An aspartate stands out on one strand of bL21, a protein of the large subunit of the bacterial ribosome. It offers a charged side chain right beside a stretch of backbone available for hydrogen bonding, and the binder here, a nanobody, lies across both. Every structure and every effect on binding below is inferred by computation, not observed in an experiment.

Target sequence: MYAVIGLNGHQYIVTEGDSITVDSLDVEEGKKLEIKEVLSIFDEKGESVTVGAPYLTKASVVCDVVAHQKGDKIRITKFKRKNRYERTIGFRPQQTVLHIKKINA

Starting nanobody: QVKLQESGGGLVQPGGSLRLSCASSVPNFFTYVAGWYRQAPGKQRELVAGITVLGDTKYADSVKGRFTISRDDAKNTVFLQMNSLTTEDTAVYYCNAYQIVNGRRPEYWGQGTQVTVSS

Structure prediction before any mutation:
């Protein structure tokens, strides 16, 4: 059973046992998080699909917070208006690693 | 660069045992779901065993009760203990690790280690 969840303005396709890394959350390591923004539920074959409008109000996904970490370094190029100005800045986004424990359909 | 390295394969008689190891140099390997796959000649690669970041395990029906997957995150290593081997277990065994991040699914495979079960 798979779920499409919304979190921090992004969507993720998940199944129980997955490890997902998302933009940082203000939840301590070892705590649980219940995600109620469930956009759809579908089976392993994709033959049975339930789609929310926009969310499935009776569905949720329970996660364990595994770790907080910095992601891969990304390059940010800035331009000033009217003048060509290019500056490359290295930045490592803060991230949270979640374990998908249970999909409540 | 090779990020996962299998070892422990070889030739063994039916009924014997082998222990496979997968050494990882993947950064933050403890955040990856890990698994062992195998591919026999002329067949598709199949999942043998998987282990989550919290240590939950799953097995293919054909190996359940005979094989045990485990992980030692302090050593960045995943193991497959294979007992009661049969000729049908003959295959190349591959280590795998993955996670889902930022719309991507980084996934690593080892080069494989041959397991041959023959009398």

Residues are numbered sequentially along each chain, not by an antibody scheme. The aspartate is the target's Asp18. In the starting model, the binder's CDR3 loop runs along the target from Asp18 to Thr21, CDR1 reaches Ser19, Ala67, Gln69 and Val97, and CDR2 meets Gly17, Asp64 and His99. Each round alters the running best, initially this starting design.

We begin with p.Val33Thr in CDR1, where the binder's valine rests against the target's Asp18. Given this replacement, the binder will likely bind far worse. No reliable bound arrangement emerges. Threonine is nearly the same shape as valine, so the position may need a fully nonpolar side chain.

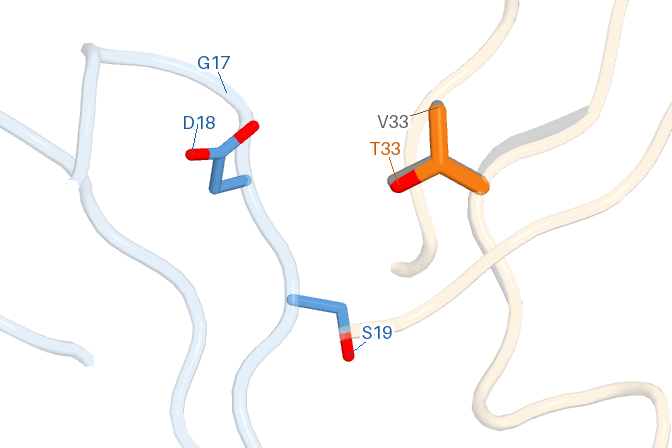
The p.Val33Thr replacement beside target Gly17, Asp18 and Ser19, with the old side chain gray, the new one orange and target residues blue. Each close-up shows one of several predicted models, with close polar atoms joined by dashes; the text counts only contacts that most of the models share.

Next is p.Leu54Glu in CDR2, whose leucine lies against the target's Asp64 and His99. Predicted binding by this variant trails the running best by a wide margin. The model cannot place the binder with confidence, plausibly because a greasy contact has become a negative charge beside Asp64.

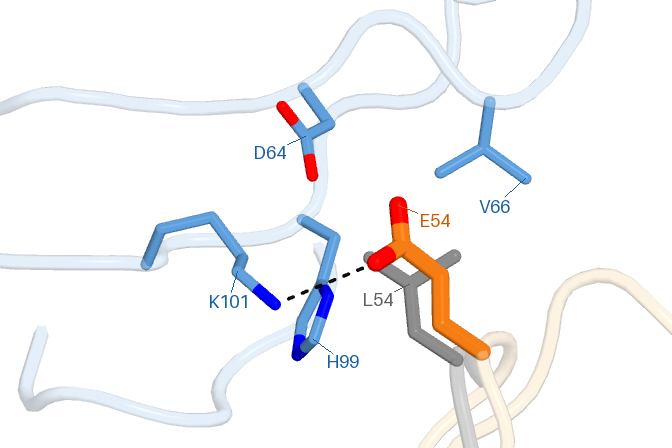
The p.Leu54Glu replacement near target Asp64, Val66, His99 and Lys101.

In CDR3, p.Asn102Asp changes an asparagine that only grazes the target's Thr21, Asp23 and Gln95. The prediction is an improvement, and this variant becomes the running best. The new aspartate sits near the like-charged target Asp23, which ought to be unfavorable, so the contacts do not explain the gain.

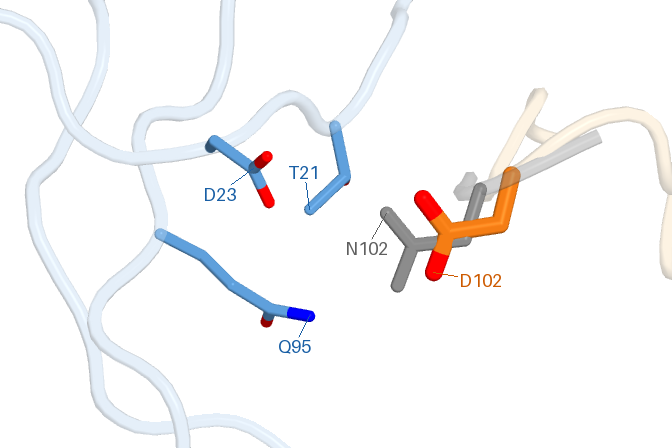
The p.Asn102Asp replacement near target Thr21, Asp23 and Gln95.

Back in CDR2, p.Val53Gly removes a side chain that touches the target's Val66 and His99. Relative to the running best, this makes a much poorer predicted binder, with no dependable docking. Glycine probably leaves a gap and loosens the loop.

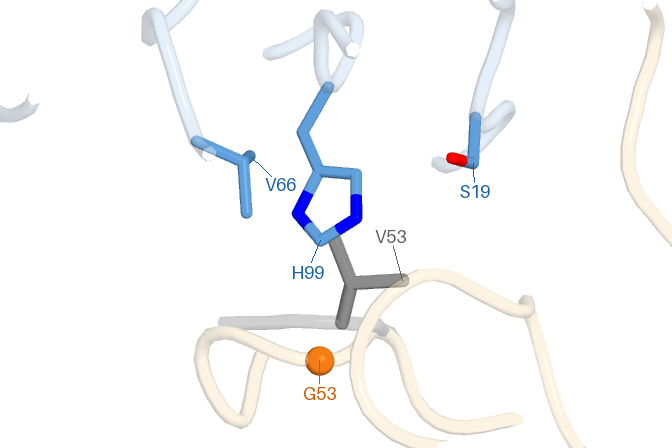
The p.Val53Gly replacement near target Ser19, Val66 and His99.

With p.Asp102Trp, the binder gives up the aspartate near the target's Asp23. The variant is computed to outperform the running best and takes its place. Tryptophan settles against the target's His10 and Tyr12, although the binder's Val101 slips from target Thr21. The broad ring likely helps by covering aromatic surface while removing the charge repulsion.

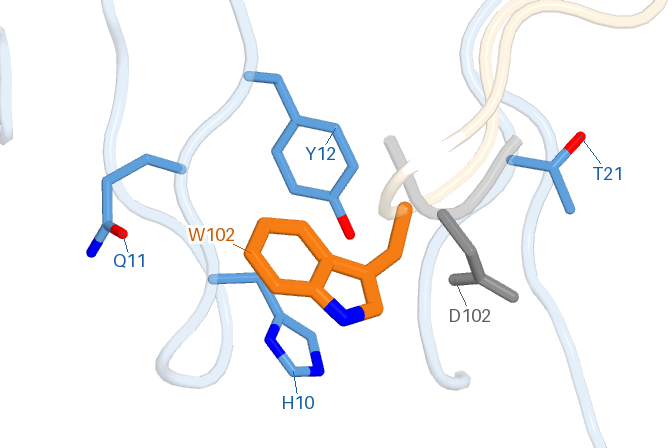
The p.Asp102Trp replacement near target His10, Gln11, Tyr12 and Thr21.

The CDR1 replacement p.Phe30Met takes a ring off the target's Ala67. With it, the binder is expected to bind worse. Methionine makes no lasting contact with the target, perhaps because a flexible chain holds this spot less readily than a flat ring.

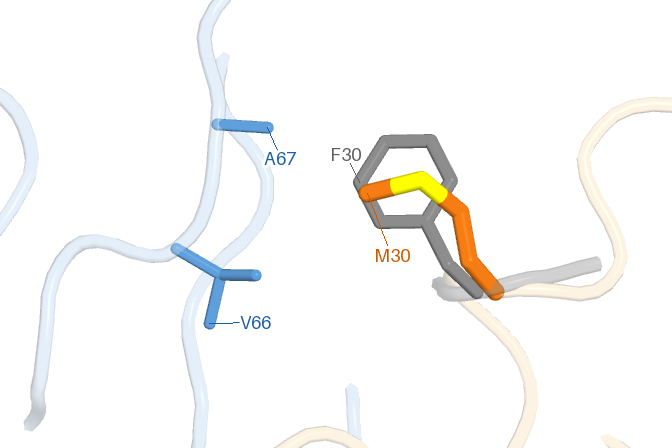
The p.Phe30Met replacement near target Val66 and Ala67.

The next round pairs p.Thr31Ala with p.Leu54Ile. The threonine makes a backbone hydrogen bond to target Ser19 and touches Val97, while the leucine meets target Asp64, Val66 and His99. Modelled binding surpasses that of the running best, and both replacements are carried forward. Alanine keeps the threonine's contacts, suggesting the hydroxyl is dispensable, and isoleucine keeps Asp64 and His99. The contacts show no clear source of the gain, and neither replacement can be credited alone.

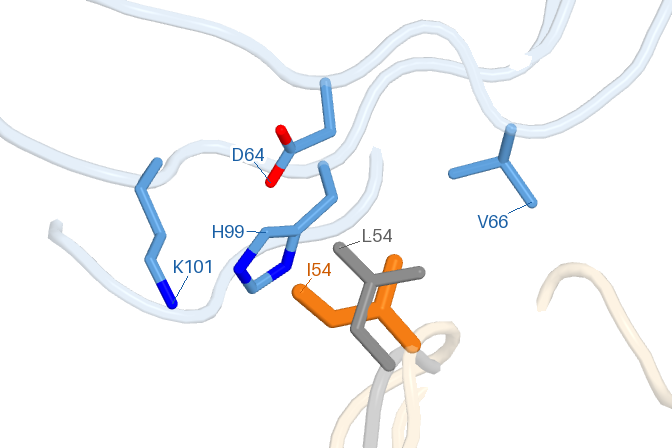
The p.Leu54Ile replacement near target Asp64, Val66, His99 and Lys101.

Now p.Ala31Pro comes with p.Ile100Arg. The alanine contacts target Ser19 and Val97; the CDR3 isoleucine lies against target Asp18 and Ile20 and pairs its backbone with those of Ser19 and Thr21. The forecast is a large regression. Yet those contacts all persist, and arginine adds a salt bridge to Asp18 and a hydrogen bond to the backbone of target Ile13. The binder's Asn28 and Phe30 also gain contacts. Proline strain or the cost of burying a charge could be responsible, but the contacts themselves do not account for it.

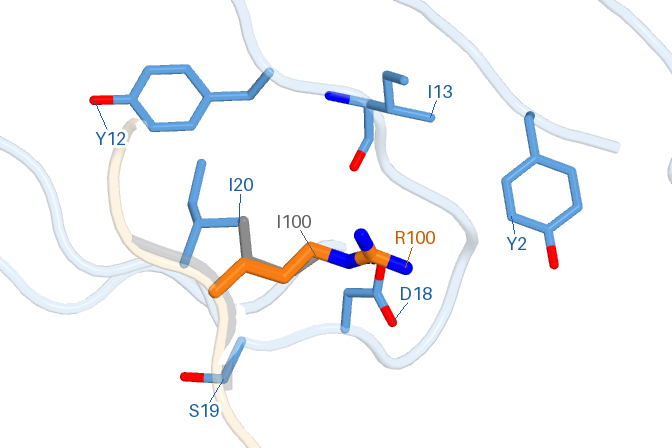
The p.Ile100Arg replacement near target Tyr12, Ile13, Asp18, Ser19 and Ile20.

Then comes p.Val53Pro, at a valine now nestled against the target's Ser19 and His99. This makes the binder far poorer in the prediction. Proline touches Ser19 and Val66 but lets go of His99. Together with the glycine result, this suggests the loop depends on valine's shape and backbone preferences.

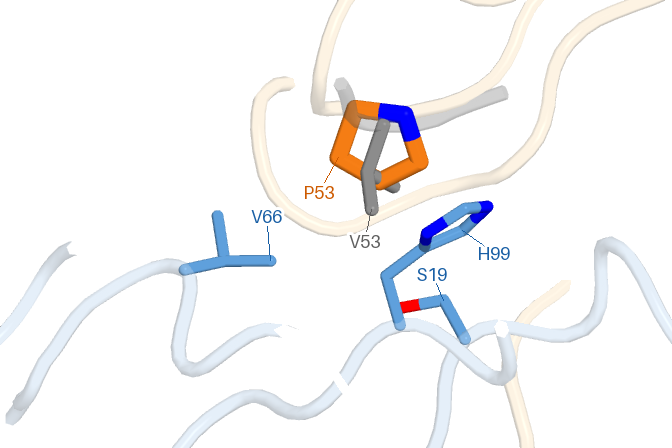
The p.Val53Pro replacement near target Ser19, Val66 and His99.

Another round combines p.Ala31His, at the contact with target Ser19 and Val97, and p.Trp102Gln, at the contact with target His10 and Tyr12. The binder is predicted to underperform the running best badly. Histidine keeps the alanine's contacts and adds a hydrogen bond to target Gln69. Glutamine touches and hydrogen-bonds to His10 but loses Tyr12, and the binder's Phe30 leaves target Ala67. The new polar bonds may not repay the lost packing, though the blame cannot be divided.

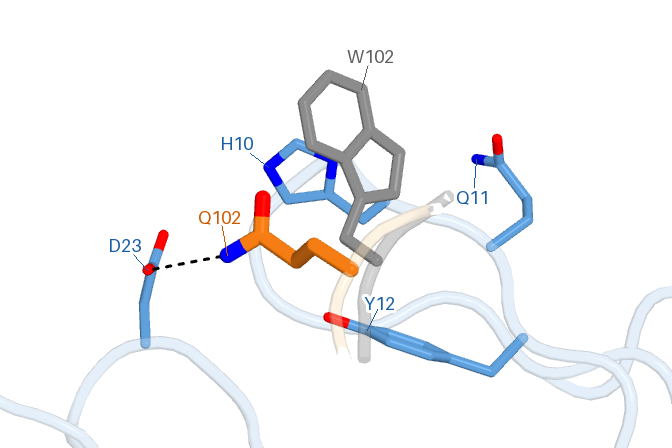
The p.Trp102Gln replacement near target His10, Gln11, Tyr12 and Asp23.

In CDR1, p.Asn28Pro joins p.Val33Leu. The asparagine only brushes target Gln69 and Lys70, while the valine sits against target Asp18 and Ser19. Given both, the binder will likely bind far worse. No convincing complex forms, and either a stiffened loop or crowding at position 33 might be the cause.

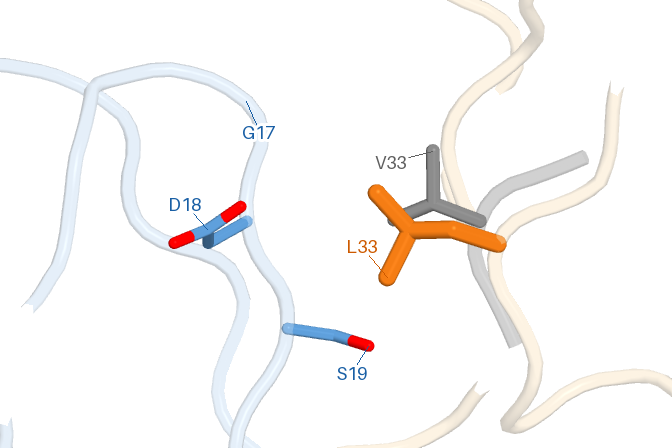
The p.Val33Leu replacement near target Gly17, Asp18 and Ser19.

The replacement p.Phe30Met returns, now in a binder carrying Ala31 and Ile54, with the phenylalanine still on target Ala67. Predicted binding resembles that of the running best, which stays unchanged. Methionine skims target Val66, Ala67 and Gln69, and the binder's Asn28 gains a hydrogen bond to Gln69. That bond may compensate, so the cost of losing the ring seems to depend on its surroundings.

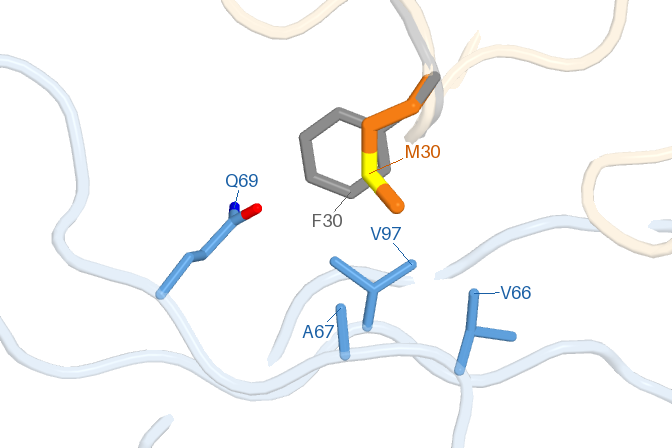
The p.Phe30Met replacement near target Val66, Ala67, Gln69 and Val97.

In CDR3, p.Val101Met lengthens a side chain that is only lightly in touch with target Tyr12 and Thr21. The calculation shows essentially no change, and valine stays. Methionine does lean on Thr21, but that contact apparently adds little.

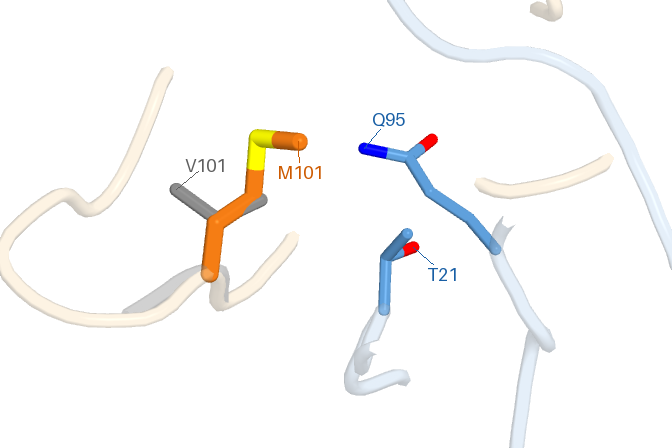
The p.Val101Met replacement near target Thr21 and Gln95.

Its neighbors change together in p.Ile100Thr and p.Trp102Pro. The isoleucine covers target Asp18 and Ile20, and the tryptophan covers target His10 and Tyr12. The pair makes a poorer predicted binder than the running best. Threonine preserves the backbone pairing and the Ile20 contact but loses Asp18, while proline still reaches both rings. Smaller side chains probably bury less surface, though either could be at fault.

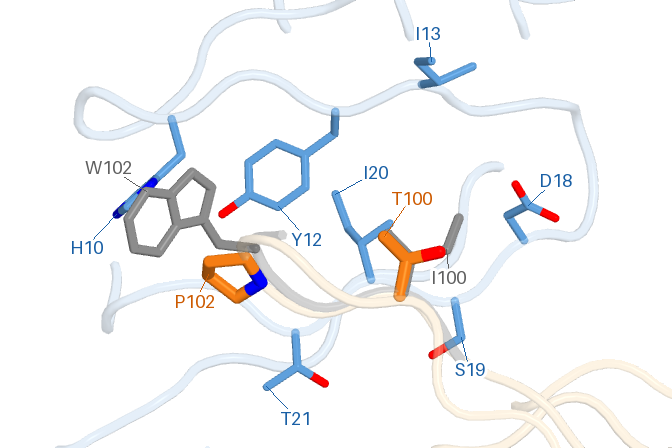
The p.Ile100Thr and p.Trp102Pro replacements near target His10, Tyr12, Asp18, Ser19, Ile20 and Thr21.

With p.Asp56Leu and p.Ile100Asn, the binder changes a CDR2 aspartate that forms a salt bridge with target Lys101, and again the isoleucine on target Asp18 and Ile20. It is computed to fall far short of the running best. Leucine loses the bridge and just brushes target His99; asparagine keeps the backbone pairing and Ile20 but not Asp18. Both losses may matter.

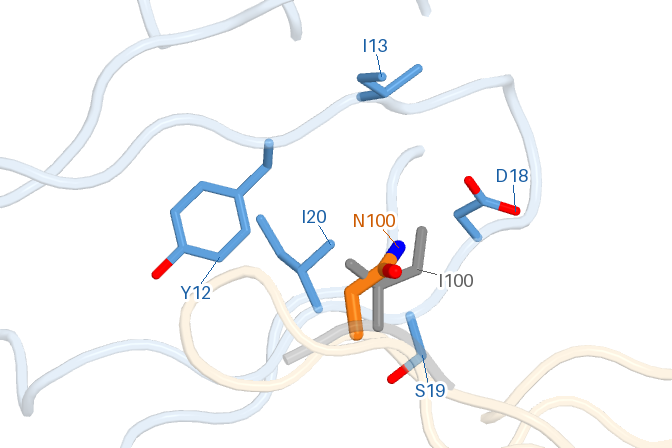
The p.Ile100Asn replacement near target Tyr12, Ile13, Asp18, Ser19 and Ile20.

Here p.Val33Leu is tried alone, at the valine against target Asp18 and Ser19. With it, the binder is expected to bind far worse. Leucine touches the same residues, but the binder's Tyr98 loses its hydrogen bond to Asp18, perhaps displaced by the extra bulk. This replacement could therefore explain the earlier loss with p.Asn28Pro on its own.

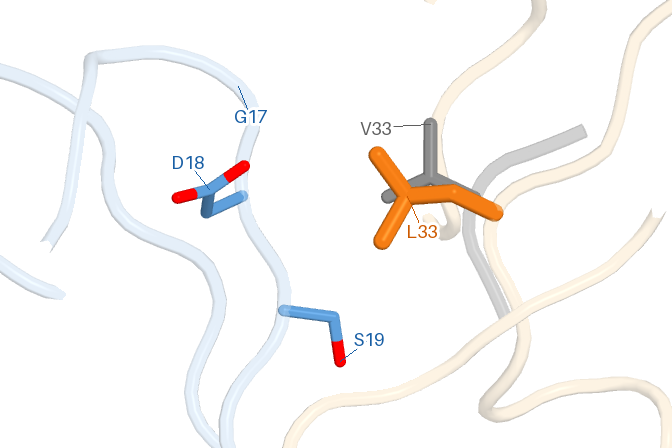
The p.Val33Leu replacement beside target Gly17, Asp18 and Ser19.

The overall best design carries p.Thr31Ala, p.Leu54Ile and p.Asn102Trp, the last reached by way of aspartate. It is predicted to bind far better than the start, with a confidently modelled interface.

Final nanobody: QVKLQESGGGLVQPGGSLRLSCASSVPNFFAYVAGWYRQAPGKQRELVAGITVIGDTKYADSVKGRFTISRDDAKNTVFLQMNSLTTEDTAVYYCNAYQIVWGRRPEYWGQGTQVTVSS

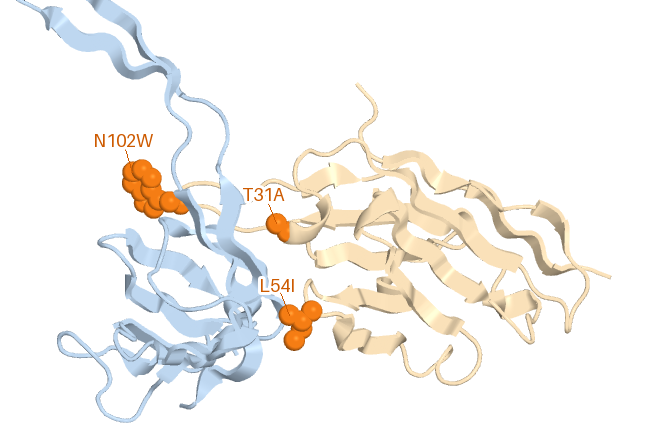
The final complex, with the target pale blue, the binder pale orange and the side chains that differ from the start as orange spheres.

The predictions favor a binder that pairs its CDR3 backbone with the target's Ser19 and Thr21 and surrounds that pairing with well-fitted, mostly nonpolar side chains. Around target Asp18, they favor valine at binder position 33, a hydrogen bond from Tyr98 and isoleucine at 100, although that isoleucine is only ever changed alongside another residue. The target's His10 and Tyr12 suit a large aromatic at binder position 102, and its His99 suits valine at 53 and a branched hydrophobic residue at 54. Alanine suffices at binder position 31, phenylalanine is the safer choice at 30, and Asp56 is probably worth keeping opposite target Lys101.

The models argue against extra polarity or bulk at binder position 33, glycine or proline at 53, and a negative charge at 54. They also caution against trading good packing for extra hydrogen bonds or salt bridges, since a variant can gain these and still lose predicted affinity.